Researcher: Which surface of the target does this nanobody cover? The target is 2-amino-4-hydroxy-6-hydroxymethyldihydropteridine diphosphokinase from Bifidobacterium.

Target: MPTARRTVIAMLSRSRDAERLFRSTVVLLDAVPGTQIEGISPLYHVSNLDGPDAMSAVLQLTTTLSPKPLAATLQALRRAHEGAIELDIVDMEGVRFDDADCTVPWPEARSRAAVLAPWLDMDPEANLGGKPVSFLLALAPDAMQVGMLSDNWIIGETQ

Starting nanobody: QVQLVESGGRLVQTGGSLRLSCAASGDTSSITDEGWFRQAPGKEREFVAAINGSSGSTYYADSVAGRFTISRDNAKNTVALQMNSLKPEDTAIYYCAAISRRTGPGVRVYWGQGTQVTVSS

A model of the two together, with the target as the first chain:
């Protein structure tokens, strides 16, 4: 009865440990009942003028969670990592949801290269609101601030 | 380098139909997506339609869905926009656009010069 929906999650961290935090998040999200990871983007570097650079990546998953329970789950994961990782619901297939605390699709995603670039690498046919992510990325004001770092980061190197 | 040339814009009456065409030349093998944007006087450029070069998937702005159809002729490297049930609100300069993917962070967009479509009452 619950509908499983294709869902896109954005991850961003300014921590020096960002790659490990992202790997931890992937494992924890895959363990959430009704949720399964379907795709993982390459890791991207994000240049910042006003502070430390960041890392970003995008996940595709299927989930039976509705937007607010999913947002609460992401907040719990953020707290589990002491706020060192930001997690946002970028899009959920067939969902338009707008509440004070949760808006899907994420309104800022359409202009954030840190979301759009990894998403496009993961899914060349990605669209947001019926517009191809390729065109959104090409027109994003921050498109020059991102670059791919690794397409195999999920394996990682453990010390 | 990619060059895009639009054709087909003209004056038509409300309810009429019009077909725009866009011919691509140059480094066309790098193109991954093609589409159409439009800009009415005093307004921002807006997305109209797109087609993915690999899958053939099509995308439409809500304002044109069901009235406009985008298609691609791979042999001729042309993209067409069939516009039916035209309204005065469709009056704009229509621009062909193509996305070229390169290694690294970005995609590159190429634009045509534009073709004027005017829909009169």
């Amino acid at each position: 009865m619950p509908t499983a929906r294709r869902t896109v999650i954005a991850m961003l961290s300014r921590s020096r440990d960002a790659e490990r935090l992202f790997r931890s998040t992937v494992v924890l999200l895959d363990a959430v009942p009704g949720t399964q990871i379907e795709g993982i983007s390459p890791l991207y570097h994000v240049s910042n003028l006003d502070g430390p650079d960041a890392m970003s990546a995008v996940l595709q998953l299927t989930t039976t969670l509705s937007p607010k329970p999913l947002a609460a789950t992401l907040q719990a994961l953020r707290r589990a990592h002491e706020g060192a990782i930001e997690l946002d619901i970028v899009d959920m297939e067939g969902v338009r949801f707008d509440d004070a605390d949760c808006t899907v699709p994420w309104p800022e995603a359409r202009s954030r290269a840190a979301v759009l670039a990894p998403w496009l690498d993961m899914d060349p046919e990605a669209n947001l609101g019926g517009k191809p992510v390729s065109f959104l990325l090409a027109l994003a004001p921050d498109a020059m601030q991102v670059g791919m770092l690794s397409d195999n980061w999920i394996i990682g190197e453990t010390q | 380098q990619v060059q895009l040339v639009e054709s087909g814009g003209r004056l038509v009456q409300t309810g009429g139909s019009l077909r725009l065409s866009c011919a691509a030349s140059g480094d066309t093998s790098s193109i991954t997506d093609e589409g159409w944007f439009r800009q009415a006087p005093g307004k921002e450029r807006e997305f109209v339609a797109a087609i993915n070069g690999s899958s053939g998937s099509t995308y439409y702005a809500d304002s044109v869905a069901g009235r406009f159809t985008i298609s691609r002729d791979n042999a001729k490297n042309t993209v067409a926009l069939q516009m039916n049930s035209l309204k005065p609100e469709d009056t704009a300069i229509y621009y062909c656009a193509a996305i070229s993917r390169r290694t690294g962070p970005g995609v590159r967009v190429y634009w045509g010069q534009g073709t004027q479509v005017t829909v009169s009452s």

Modeller: It covers helical and loop residues, mainly from target L120 to L139. Binder D33, F37, A50, A97 and I99 surround target F135, CDR2 lies along the loop from E125 to P132, and CDR3 reaches L120, D121, L137 and A138. Numbering is sequential along each chain, not an antibody scheme. All structures and binding outcomes here are computed, not measured.

Researcher: Would V to W at position 107 make the nanobody bind any differently?

Modeller: Yes, more weakly, by prediction. V107 in CDR3 rests against target L137 and A138. With tryptophan, no reliable pose emerges, perhaps because the large ring fits poorly there.

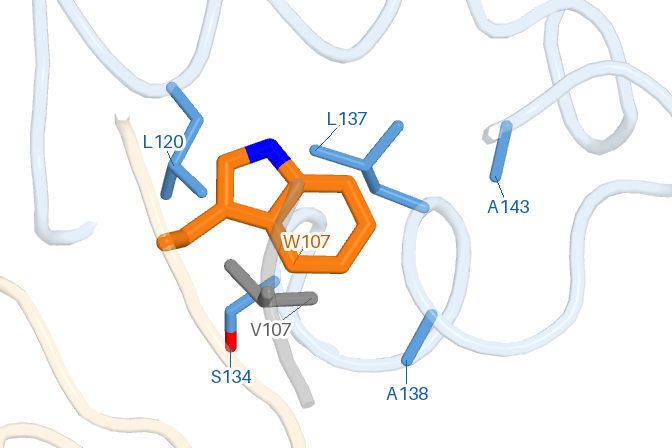
V to W at position 107, with the old side chain gray, the new one orange, and target residues including L137 and A138 blue. In every panel, a dashed line is a polar contact in that particular model; some don't hold up in repeat predictions, and the text doesn't count them.

Researcher: Is the binder improved by V to T at position 109?

Modeller: It appears not; predicted binding worsens greatly. V109 touches target A138, and the variant cannot be placed with confidence. Threonine keeps valine's shape but swaps a methyl for a hydroxyl, which may suit this nonpolar contact badly.

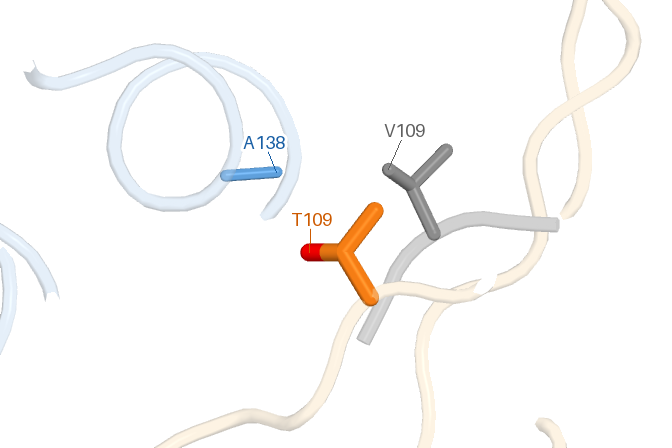
V to T at position 109, beside target A138.

Researcher: Is the version with A to V at position 97 a better binder?

Modeller: No, it is predicted to be far poorer. A97 sits against target F135, probably with little room for two more methyl groups, though the variant's pose is uncertain. The starting sequence remains the working design.

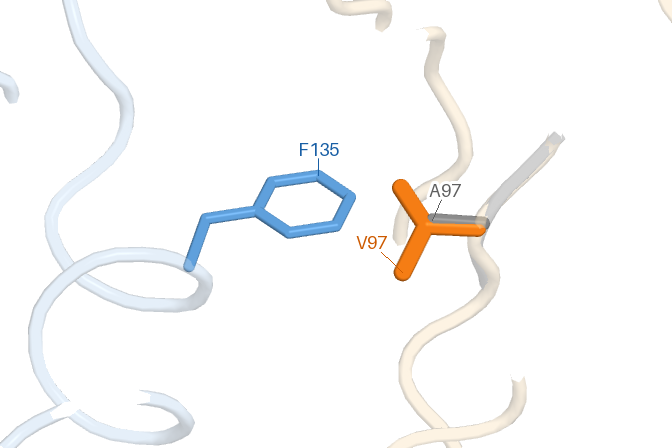
A to V at position 97, laid onto the earlier pose beside target F135.

Researcher: Can the variant with P to R at position 105 out-bind the working design?

Modeller: Yes, it is predicted to. P105 touches target G147, whereas R105 has no lasting target contact, so the contacts don't explain the gain. Removing proline's backbone constraint may help CDR3 settle. R105 joins the working design.

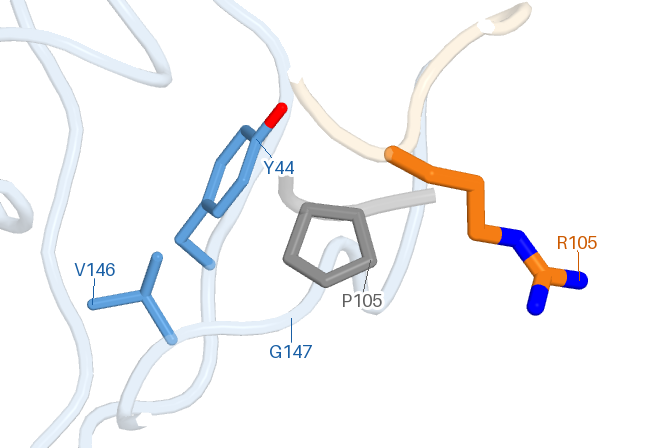
P to R at position 105, with target Y44, V146 and G147.

Researcher: True or false: V to W at position 107 plus V to T at position 109 changes binding very little.

Modeller: False; modelled binding deteriorates. W107 keeps target L137, gives up A138 for A117, L120 and D121, and hydrogen-bonds to the A117 backbone. T109 still meets target A138. Elsewhere, binder D33 and F47 gain contacts, but F47, A50 and Y59 lose some with the target loop, which may outweigh the gains.

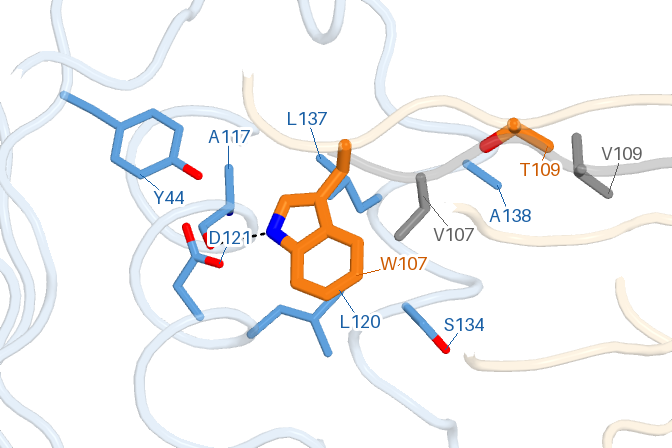
V to W at position 107 and V to T at position 109, with target residues including A117, L137 and A138.

Researcher: Does N to K at position 52, with V to W at position 107, improve recognition of the target?

Modeller: No, predicted recognition worsens sharply. N52 only grazes target P124 and E125, while K52 hydrogen-bonds to the P124 backbone. W107 again reaches target A117, L120, D121 and L137. The pose shifts, and despite new contacts elsewhere, binder F47 and A50 leave target P132 and binder Y59 leaves N127, a plausible cost.

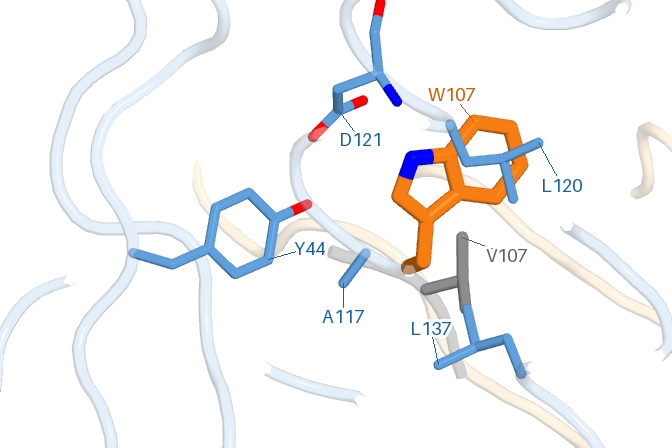
V to W at position 107, with the old binder laid onto the new pose near target A117, L120, D121 and L137.

Researcher: Would S to D at position 29, with V to W at position 107, leave binding any different?

Modeller: Yes, much weaker in the prediction. S29 in CDR1 has no stable target contact, while V107 supplies packing against target L137 and A138. The variant has no dependable pose, and the added charge's role is unclear.

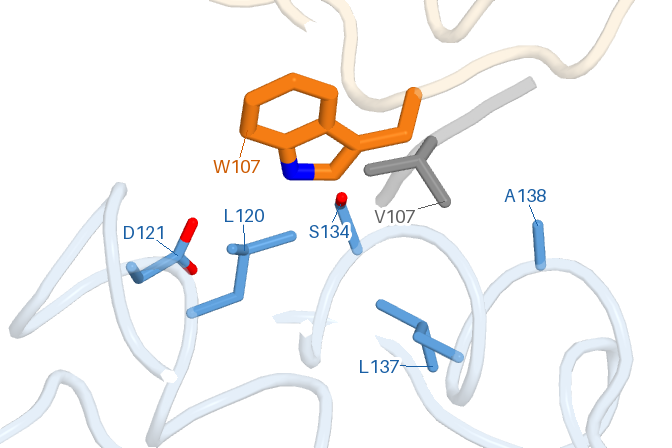
V to W at position 107, laid onto the earlier pose near target L120, L137 and A138.

Researcher: Is the binder improved by I to H at position 99 and G to H at position 104?

Modeller: It appears not; computed binding falls steeply. I99 lies against target S134 and F135, while G104 has no regular partner. No convincing pose remains. Either a polar ring beside F135 or the loss of glycine's flexibility could be responsible.

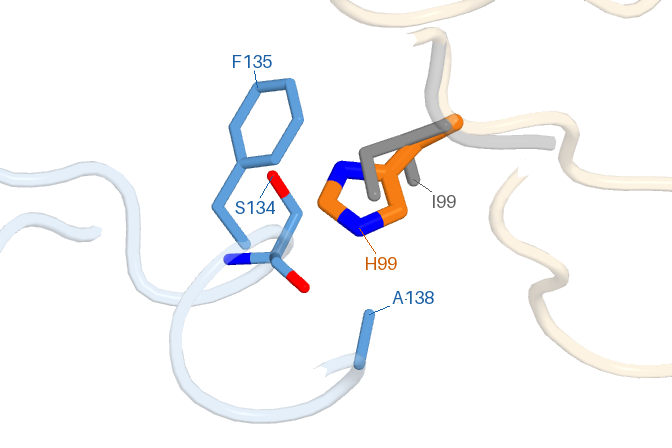
I to H at position 99, laid onto the earlier pose near target S134, F135 and A138.

Researcher: Do I to S at position 99 and G to E at position 104 make a better binder?

Modeller: No, a poorer one is predicted. S99 hydrogen-bonds to target S134 and still touches F135, while E104 finds no steady partner. Nearby packing rearranges, with some gains, but binder V107 loses target A138. The hydrogen bond may not repay the loss of isoleucine's nonpolar bulk.

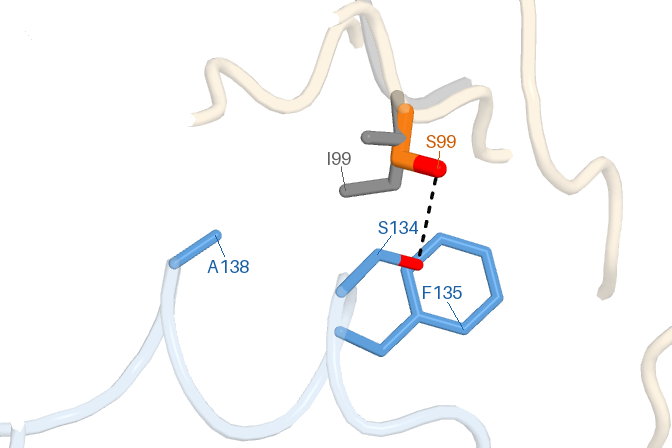
I to S at position 99, with target S134, F135 and A138.

Researcher: Can a variant with A to T at position 50 and G to N at position 106 out-bind the working design?

Modeller: No, it is expected to fall far short. A50 nestles against target P132 and F135, and G106 makes no consistent contact. The variant's placement is unresolved. Threonine may crowd the interface, or asparagine may disturb CDR3.

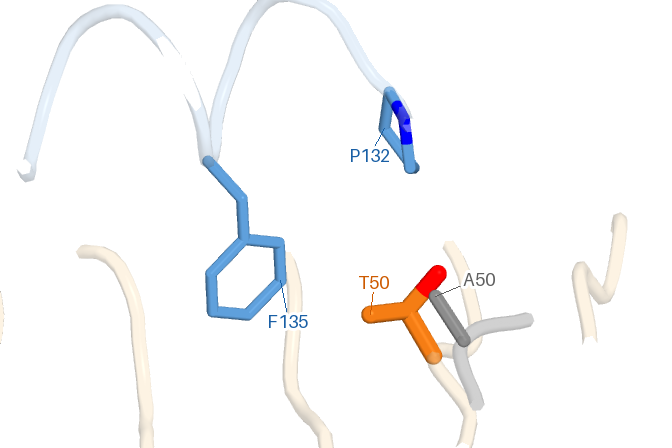
A to T at position 50, beside target P132 and F135.

Researcher: True or false: Y to F at position 59 with R to Y at position 101 changes binding very little.

Modeller: False; predicted binding improves. F59, lacking the hydroxyl, keeps target N127 and P132 but drops G130. R101, salt-bridged to target D121 at the start, only brushes L120 and P124 in the working design. Y101 leans on L120 and hydrogen-bonds to D121, which binder T103 now touches too. Tyrosine seems suited to this mixed nonpolar and acidic patch, but neither replacement is isolated. Both carry forward.

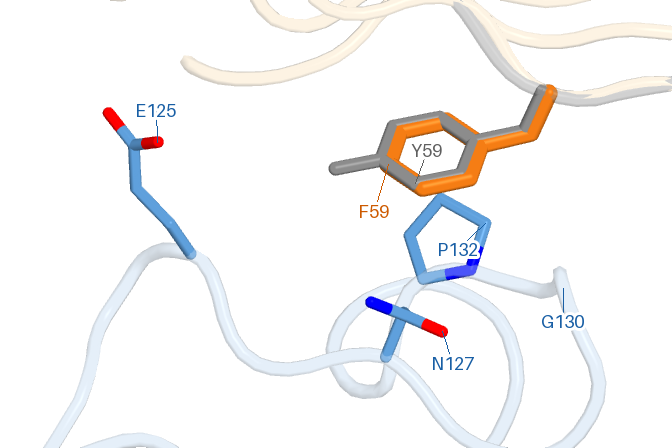
Y to F at position 59, with target E125, N127, G130 and P132.

Researcher: Do G to L at position 35 and S to G at position 55 improve recognition?

Modeller: No, modelled recognition is much worse. G35 skims target F135, and S55 hydrogen-bonds to target E125. Leucine may crowd the ring, and glycine removes the hydroxyl, but there is no trustworthy pose to show which matters.

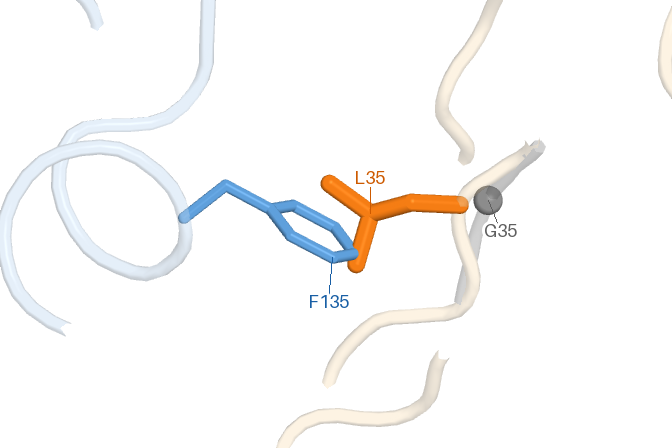
G to L at position 35, laid onto the earlier pose beside target F135.

Researcher: Would V to W at position 107, alone on the current working design, alter binding?

Modeller: Yes, it is predicted to be far weaker. Valine's fit against target L137 and A138 gives way to an uncertain pose, again suggesting that tryptophan is too bulky.

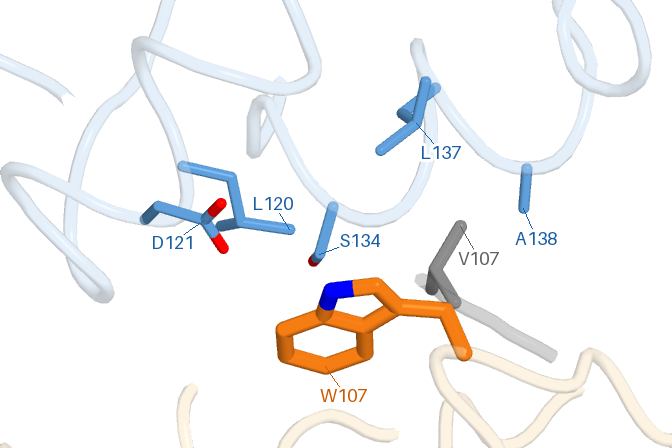
V to W at position 107, laid onto the earlier pose near target D121, L137 and A138.

Researcher: Is the binder improved by Y to P at position 101 and V to I at position 109?

Modeller: It appears not; predicted binding is about the same. P101 loses tyrosine's contacts with target L120 and D121, and binder T103 also leaves D121. The longer I109 keeps target A138 and adds F135, so loss and gain may cancel. Neither replacement is kept.

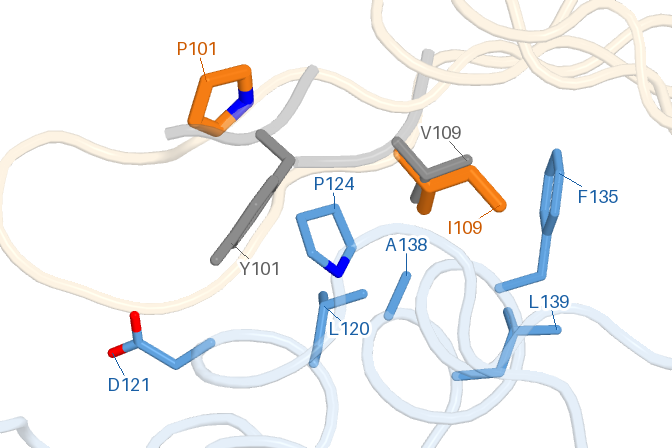
V to I at position 109 and Y to P at position 101, with target residues including L120, D121, F135 and A138.

Researcher: Is the version with D to S at position 33 and F to N at position 59 a better binder?

Modeller: No, it is computed to be much poorer. D33 hydrogen-bonds to target S134, and F59 covers target N127 and P132. The variant has no clear pose. Serine may be too short for that bond, and asparagine offers no ring to lay against the proline.

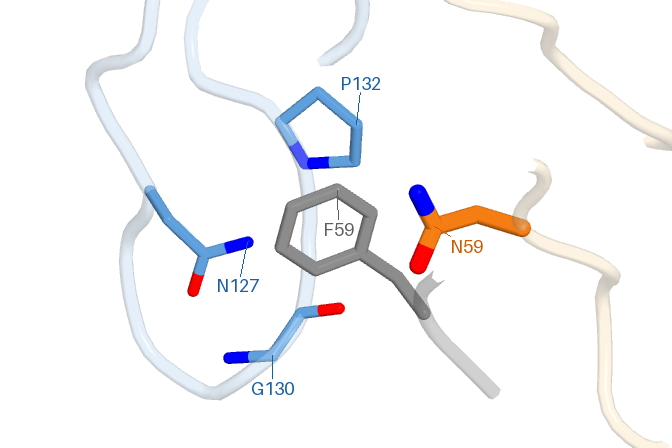
F to N at position 59, with target N127, G130 and P132.

Researcher: Can a variant with T to L at position 32 and T to P at position 103 out-bind the working design?

Modeller: Yes, by prediction it can. T32 has no persistent contact, whereas L32 reaches target P124, a nonpolar pairing. P103 touches target D121 more lightly than threonine, but the backbone of binder G104 now hydrogen-bonds to it, perhaps because proline shapes the loop. Both replacements are kept, with their separate shares unknown.

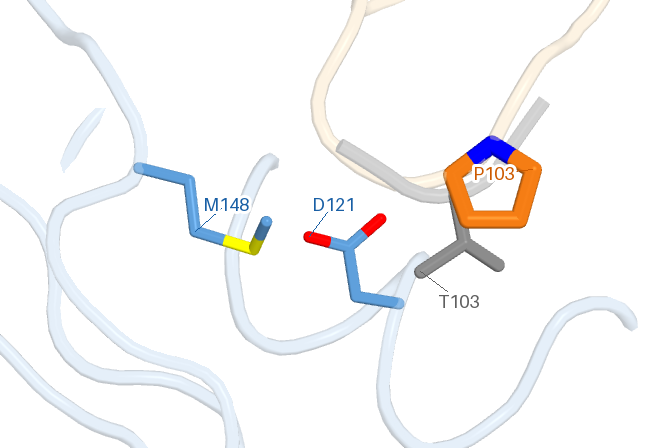
T to P at position 103, with target D121 and M148.

Researcher: Which design comes out best overall?

Modeller: The one carrying L32, F59, Y101, P103 and R105. It is predicted to bind far better than the start, with a confidently modelled interface.

Final nanobody: QVQLVESGGRLVQTGGSLRLSCAASGDTSSILDEGWFRQAPGKEREFVAAINGSSGSTFYADSVAGRFTISRDNAKNTVALQMNSLKPEDTAIYYCAAISYRPGRGVRVYWGQGTQVTVSS

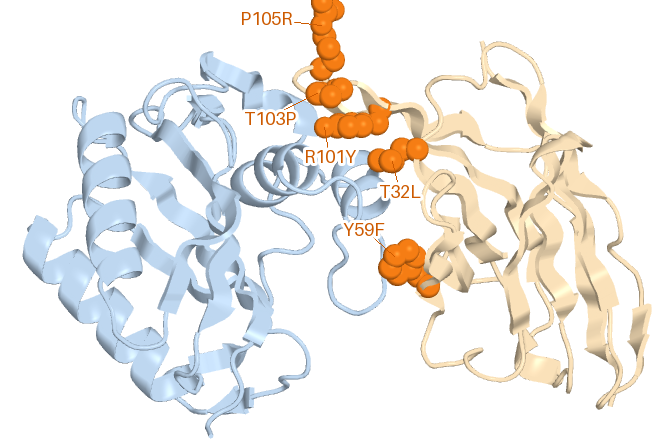
The whole final complex, with the target pale blue, the binder pale orange, and side chains that differ from the start as orange spheres.

Researcher: What does this target want from a binder?

Modeller: The predictions favor close nonpolar packing around target F135, from small A50 and A97 and larger F37 and I99. They favor aromatic binder residues at 47 and 59 against target P132, and modest aliphatic ones at 107 and 109 against target A138. Binder D33 and S55 supply hydrogen bonds to target S134 and E125.

At the edge, they favor arginine over proline at 105 and, with credit shared within pairs, L32 against target P124, Y101 against target L120 and D121, and P103 beside the backbone bond from G104 to D121.

They argue against tryptophan at 107, despite the contacts it can add, valine at 97 and threonine at 109. Paired replacements also suggest, less firmly, avoiding bulk at 35 and 50, polar side chains at 99, and loss of the ring at 59 or the hydrogen bonds at 33 and 55.